User: The target is a bacterial DNA methyltransferase, possibly a single domain of it: MDSNPQRSKVFRQYLRNNMTHPEQRLWQHLRHFQLGVKFRRQFGVGNYVLDFYCSTYKLAVEIDGDSHYSEDGRMHDEQRTAYLKRHGIRVVRYTNQEVEQQLTDVIEDIFRHLQACISEHQNTPP

The starting nanobody, numbered sequentially rather than by an antibody scheme, is: QVQLVETGGGLVQPGGSLRLSCTASGFTFSTHAMTWYRQAPGKQRELVAVILARSGLTNYTDSVRGRFTISRDNTKNMVYLQMNSLKPEDTAVYYCNVINGNSWGQGTQVTVSS

Modelled complex:
Amino acid sequence: MDSNPQRSKVFRQYLRNNMTHPEQRLWQHLRHFQLGVKFRRQFGVGNYVLDFYCSTYKLAVEIDGDSHYSEDGRMHDEQRTAYLKRHGIRVVRYTNQEVEQQLTDVIEDIFRHLQACISEHQNTPP
Amino acid sequence: QVQLVETGGGLVQPGGSLRLSCTASGFTFSTHAMTWYRQAPGKQRELVAVILARSGLTNYTDSVRGRFTISRDNTKNMVYLQMNSLKPEDTAVYYCNVINGNSWGQGTQVTVSS
């Protein structure tokens, strides 16, 4: 039982207020519908917080370097992946180094995944 | 500094076609995604289309999907918008921009009326 929901809320607020430099760089390219869809940052789903999330097409984008370097972080990621997959959320992950050194390639890859999600969404019967 | 020059607008009948062009300078064009936006009177500027720098992958707002085609020529630093099957609701000033860009050109007016 989570006996301290305020710590969880404060941690999510901390993440929103203290984005790393790679997270800030990536956000500058995702914000404002620039890829033709809306991304939100630090979006809550169940007990988990997604770095960047497009709810229309259920695509999450994660930067793994700083927030998941421990064993607890790795276990948490595996649990998050399973939870998100059960809810139909595709998760794509990039390292801080990829975002810092290969941002154009990261944006290209995010877009490729986004187009797959859009195609799946348009082909799904109502 | 970033400079964007839009051309190709005009008056056209419903069902008609126009091709917009945008010349861009002041940044490394070949590594940046490019966008078209439009702004109708009294409305906020809205995304119309985006094209990625390397892959050439595109996305469109739903109201133009299937009718508009964005393309680019990295050797000329140009981006284009082919607009087919134009409707009165497409009437707007059209602007190009670079992703995450905050400088705007004067735009080009597209008017679709019978």

Reply: All structures and binding effects here are predictions from computer-built interfaces, not measurements.

User: Is S55Y with N100P bad news for the nanobody's binding?

Reply: Yes, predicted binding weakens, so the starting design remains the reference. In it, the binder's Ser55 in CDR2 hydrogen-bonds to the target's Glu108 through both backbone and side chain, while Asn100 in CDR3 rests against the target's Gln28 and makes a backbone hydrogen bond to Gln34. The variant has no reliable pose. Tyrosine may be too bulky, or proline may distort CDR3.

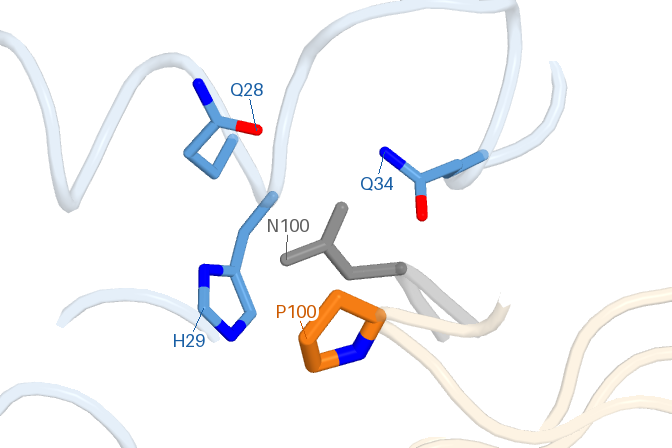
N100P near the target's Gln28, His29 and Gln34, overlaid on the reference pose, with the old side chain gray, the new one orange and target residues blue. Each close-up shows one of several predicted models, with close polar atoms joined by dashes; the text counts only contacts that most of the models share.

User: Is R54S with N100D expected to increase affinity?

Reply: No, a large decrease is expected. The binder's Arg54 in CDR2 forms a salt bridge with the target's Asp105, lies against Thr104 and Glu108, and hydrogen-bonds to Glu108 through its backbone. Serine lacks the charge and reach for that bridge, while aspartate puts a negative charge into CDR3. Either could matter, and the variant cannot be placed with confidence.

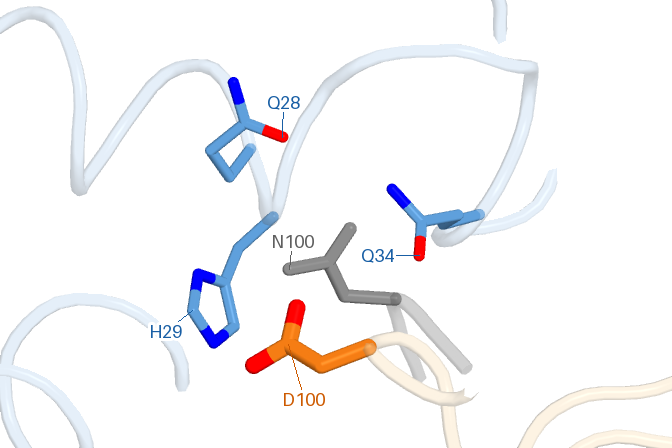
N100D near the target's Gln28, His29 and Gln34, overlaid on the reference pose.

User: Would R54K with N59D help or hurt the interaction?

Reply: It is predicted to hurt badly, leaving no dependable pose. Lysine keeps the charge of the binder's Arg54 but not its forked hydrogen-bonding tip. Asn59, also in CDR2, touches the target's Phe111 and hydrogen-bonds to the Leu35 backbone. Aspartate's side chain cannot donate such a bond and would put charge beside a hydrophobic patch, though the two effects cannot be separated.

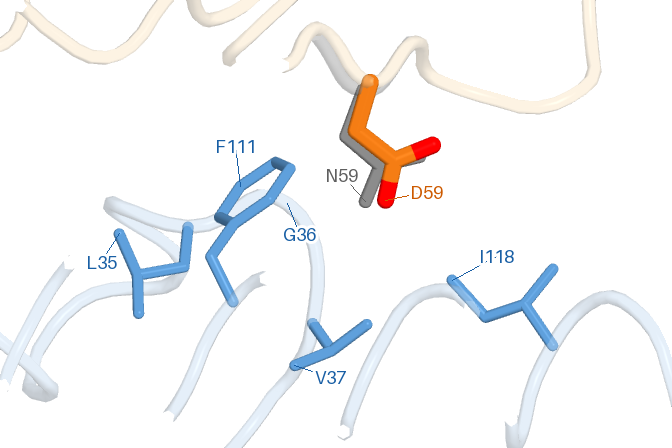
N59D near the target's Leu35, Gly36, Val37, Phe111 and Ile118, overlaid on the reference pose.

User: Give me a call on S30K with R54S: keep, cut or indifferent?

Reply: Cut; predicted binding worsens sharply, and the pose is uncertain. The binder's Ser30 in CDR1 has no consistent contact to lose, which makes Arg54 the likelier cause. A positive charge in CDR1 apparently cannot make up for the one paired with the target's Asp105.

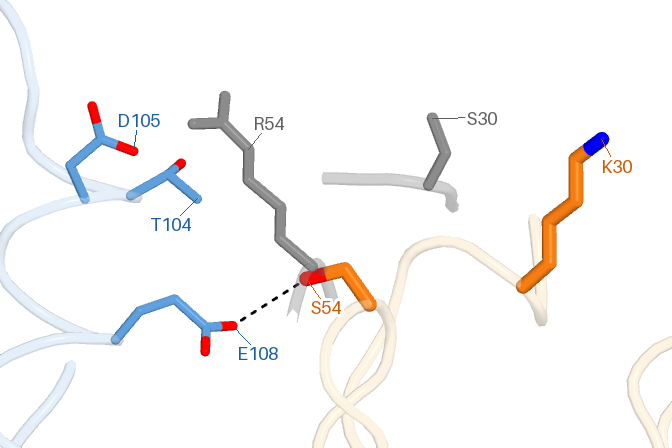
R54S and S30K, with the target's Thr104, Asp105 and Glu108.

User: Describe the change in predicted affinity from S55A with L57M.

Reply: Predicted affinity falls steeply, and no convincing pose emerges. Alanine removes the hydroxyl that the binder's Ser55 offers the target's Glu108. Methionine replaces the branched Leu57, a CDR2 residue lying against the target's Phe111, with a more flexible chain. Both substitutions look mild, but together they may loosen the loop's hold on this helix.

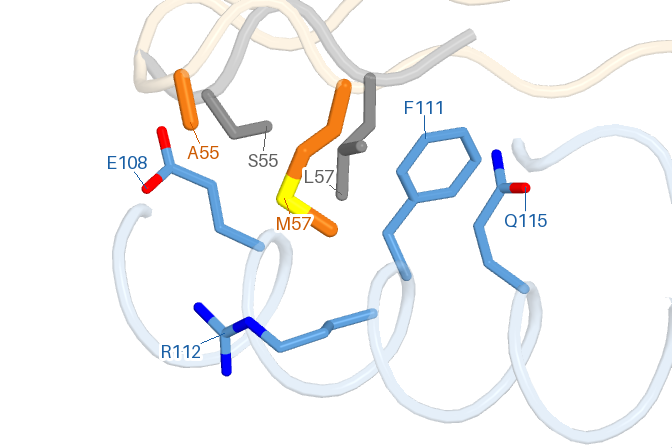
L57M and S55A, with the target's Glu108, Phe111, Arg112 and Gln115.

User: Is R54K with L57I bad news for binding?

Reply: Yes, the prediction is much worse, without a trustworthy pose. Lysine may match the target's Asp105 less well than arginine, and isoleucine branches closer to the backbone than leucine, which could spoil the fit against the target's Phe111. Preserving charge and hydrophobicity is not enough for this pair.

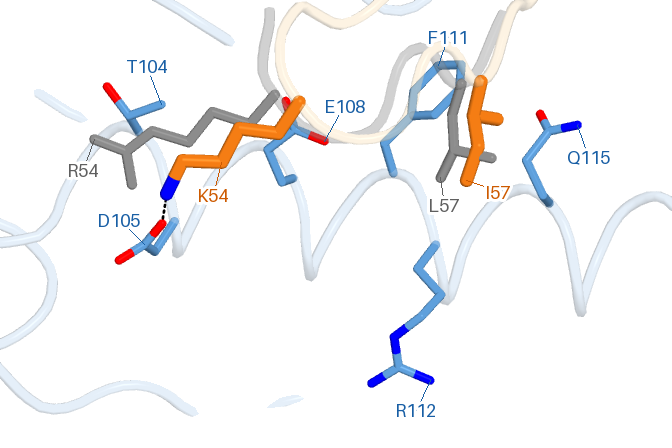
R54K and L57I, with the target's Thr104, Asp105, Glu108, Phe111, Arg112 and Gln115.

User: Should we expect higher affinity from T31D with R54H?

Reply: No, a large drop is expected, and the binding geometry is unresolved. The binder's Thr31 in CDR1 only grazes the target's Thr104, and aspartate there brings negative charge toward an acidic helix. Histidine is shorter than arginine and mostly neutral, so it is probably a poor partner for the target's Asp105.

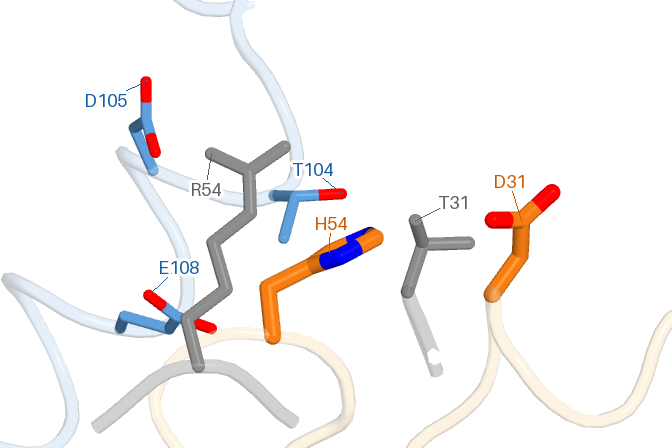
R54H and T31D, with the target's Thr104, Asp105 and Glu108.

User: Does L52V with T58S help or hurt?

Reply: It helps in the prediction, and this variant becomes the reference. Both CDR2 residues shrink yet keep their contacts: Val52 sits against the target's Glu108 and Phe111, and Ser58 retains the backbone hydrogen bond to Gln115. The binder's Thr31 also gains a backbone hydrogen bond to the target's Thr104. Smaller side chains may let the loops settle better, but neither substitution can be credited alone.

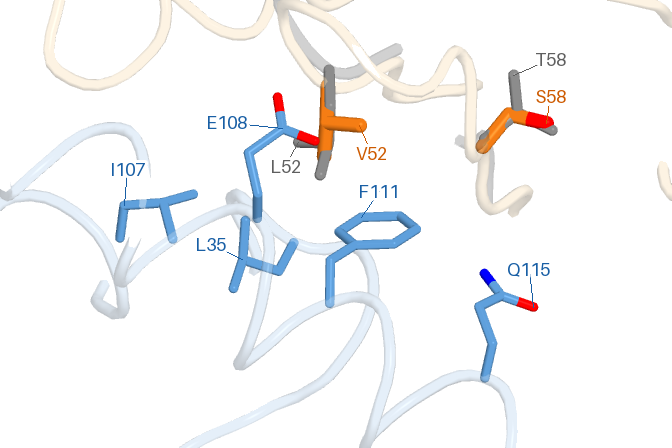
L52V and T58S, with the target's Leu35, Ile107, Glu108, Phe111 and Gln115.

User: Keep, cut or indifferent on A53F?

Reply: Cut; modelled binding worsens. The binder's Ala53 in CDR2 makes a backbone hydrogen bond to the target's Glu108. Phenylalanine keeps it and adds packing against Thr104, Ile107 and Glu108. Elsewhere, the binder's Arg54 gains contact with Glu108 and its Asn100 bonds to the target's Gln28, but its Thr31 loses the bond to Thr104. The ring may shift the neighboring loops, and the extra contacts do not pay off.

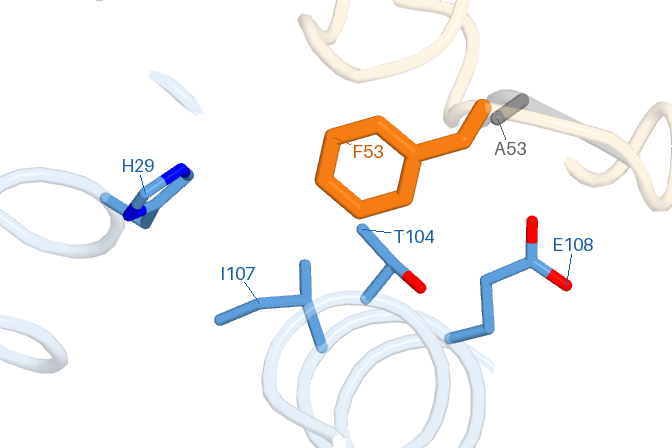
A53F, with the target's His29, Thr104, Ile107 and Glu108.

User: How does predicted affinity change with I99T?

Reply: It falls. The binder's Ile99 in CDR3 nestles against the target's His29 and Gln34, and threonine touches the same residues. The partners therefore do not explain the drop, but a smaller, more polar side chain plausibly covers them less well.

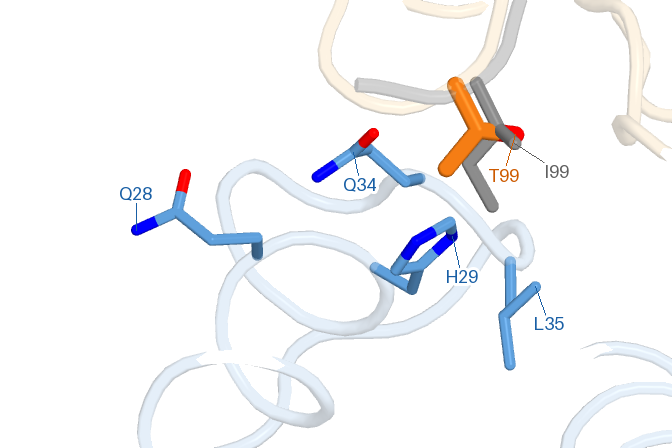
I99T, with the target's Gln28, His29, Gln34 and Leu35.

User: Is A53M with S58K bad news?

Reply: Yes, predicted binding is far weaker, with no credible pose. In the reference, both positions bond through their backbones, Ala53 to the target's Glu108 and Ser58 to its Gln115. Long side chains may get in the way of such close approaches. That would fit the phenylalanine result at 53, although lysine could equally be responsible.

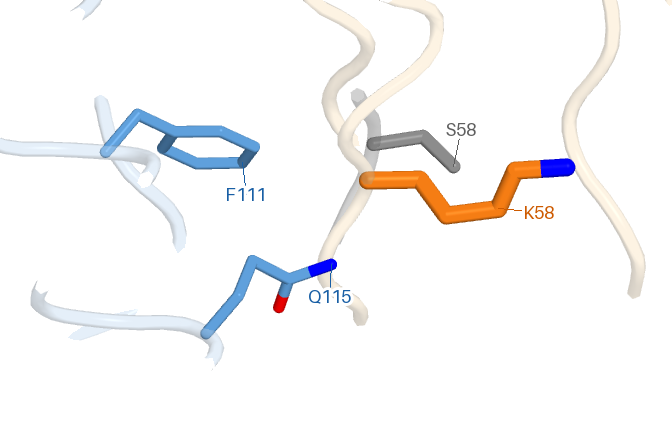
S58K, with the target's Phe111 and Gln115.

User: Is R54G expected to raise affinity?

Reply: No, a large decrease is expected, and the pose becomes unreliable. Glycine removes the side chain that touches the target's Thr104 and pairs with Asp105, and it may also make CDR2 floppier. This isolates the binder's Arg54: replacing it alone is enough for a severe loss, consistent with the serine, lysine and histidine variants.

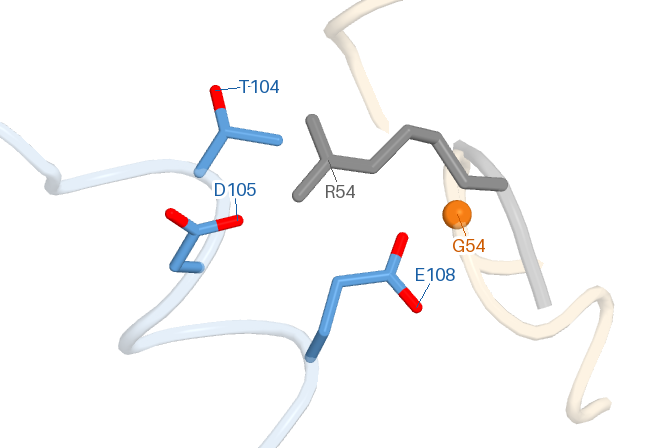
R54G near the target's Thr104, Asp105 and Glu108, overlaid on the reference pose.

User: Would T35S with V50L help or hurt?

Reply: It is predicted to hurt. At binder position 35 in CDR1, serine only brushes the target's Gln34, as threonine does. At 50 in CDR2, leucine meets the target's Leu35 and Phe111 just as valine does, but the binder's Asn59 loses its hydrogen bond to the Leu35 backbone. The larger leucine may push that loop away, though it is not tested alone.

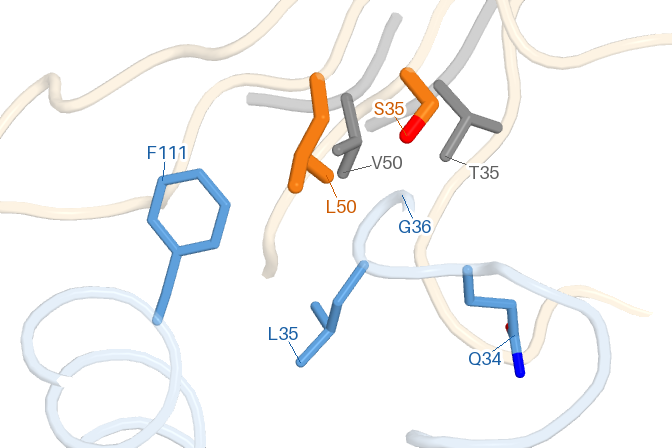
V50L and T35S, with the target's Gln34, Leu35, Gly36 and Phe111.

User: What is your call on H32S with A33I?

Reply: Keep; predicted binding improves, making this the new reference. Neither CDR1 position holds a steady contact beforehand. Ser32 still has none, but Ile33 reaches the target's Ile107, a natural hydrophobic pairing. The binder's Asn100 trades packing on the target's Gln28 for hydrogen bonds to the Gln28 backbone and to Gln34, while its Thr31 loses the bond to Thr104. Ile33 is a plausible contributor, but the gain belongs to the pair.

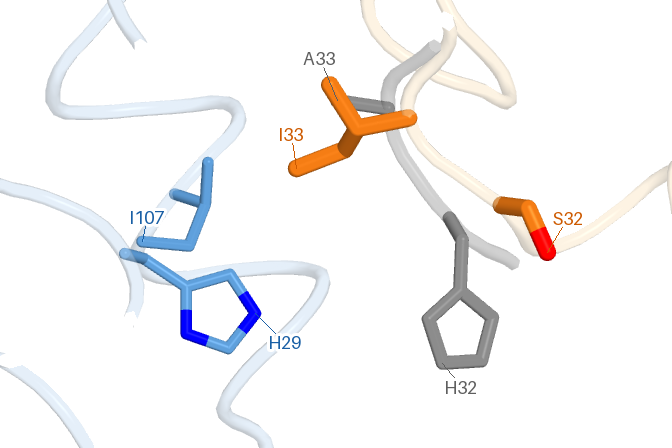
A33I and H32S, with the target's His29 and Ile107.

User: Describe what A53P does to predicted affinity.

Reply: Predicted affinity rises, and the reference now includes this substitution. Going in, the binder's Ala53 only skims the target's Glu108. Proline instead rests against Thr104, and the binder's Asn59 gains a hydrogen bond to the target's Gly36 backbone. Its compact ring may steady CDR2 and add contact without the reach of phenylalanine or methionine.

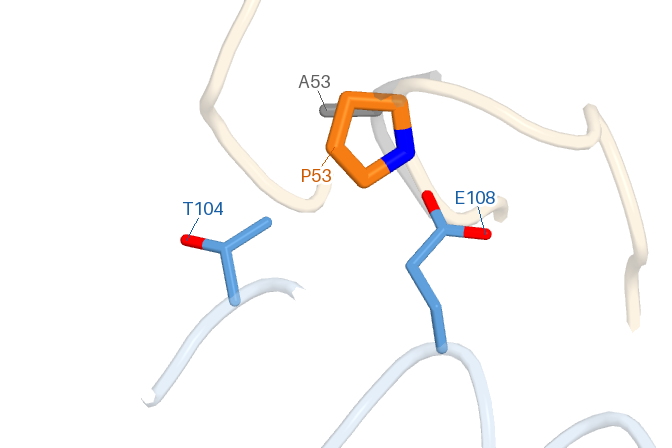
A53P, with the target's Thr104 and Glu108.

User: Is N100H bad news for binding?

Reply: Yes, modelled binding weakens. The binder's Asn100 hydrogen-bonds to the target's Gln28 backbone and holds Gln34 through both its own backbone and its side chain. Histidine keeps the Gln28 bond, adds one to the His29 backbone and leans on both residues, but loses the backbone bond to Gln34. The small neutral amide may simply fit better, which also agrees with the proline and aspartate variants.

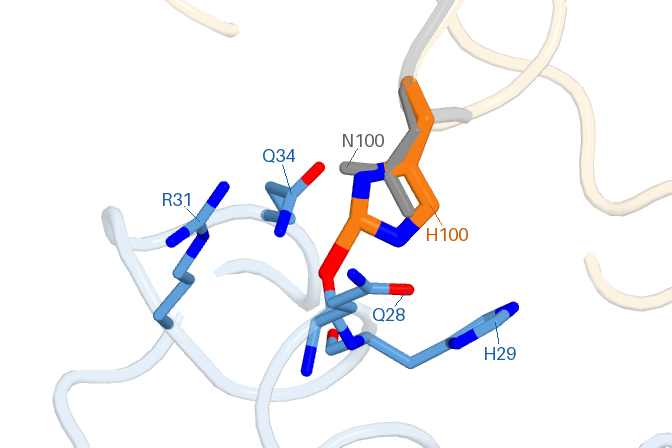
N100H, with the target's Gln28, His29, Arg31 and Gln34.

User: Which design comes out best overall?

Reply: The one carrying H32S, A33I, L52V, A53P and T58S. It is predicted to bind far better than the start, with a confidently modelled interface: QVQLVETGGGLVQPGGSLRLSCTASGFTFSTSIMTWYRQAPGKQRELVAVIVPRSGLSNYTDSVRGRFTISRDNTKNMVYLQMNSLKPEDTAVYYCNVINGNSWGQGTQVTVSS

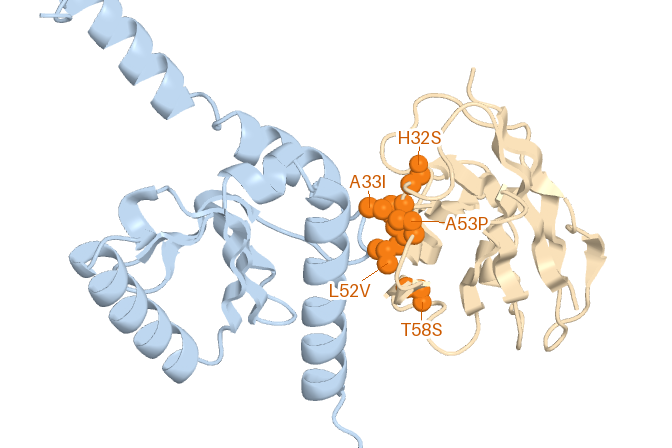
The final complex, with the target pale blue, the binder pale orange and side chains that differ from the start as orange spheres.

User: What does this target want from a binder?

Reply: The predictions favor a CDR2 fitted closely to the target helix running from Thr104 to Gln115. At its acidic end, they favor the binder's Arg54 pairing with Asp105, Ser55 hydrogen-bonding to Glu108, and a compact Pro53 against Thr104. The binder's Val50, Val52 and Leu57 give hydrophobic cover to the target's Phe111, and Ile33 meets Ile107. Its Ser58 bonds to the target's Gln115 through the backbone, and framework Leu47 touches the target's Phe33.

Along the target's stretch from Gln28 to Gly36, they favor neutral amides at binder positions 59 and 100, which can bond to exposed backbone, and hydrophobic Ile99 against His29 and Gln34.

Above all, they disfavor replacing the binder's Arg54. Phenylalanine at 53, threonine at 99 and histidine at 100 each lower predicted affinity alone. Leucine at 50, lysine at 58, aspartate at 59 or 100, and changes at 55 or 57 are also suspect, though seen only in pairs. Close fit appears to matter more here than added bulk.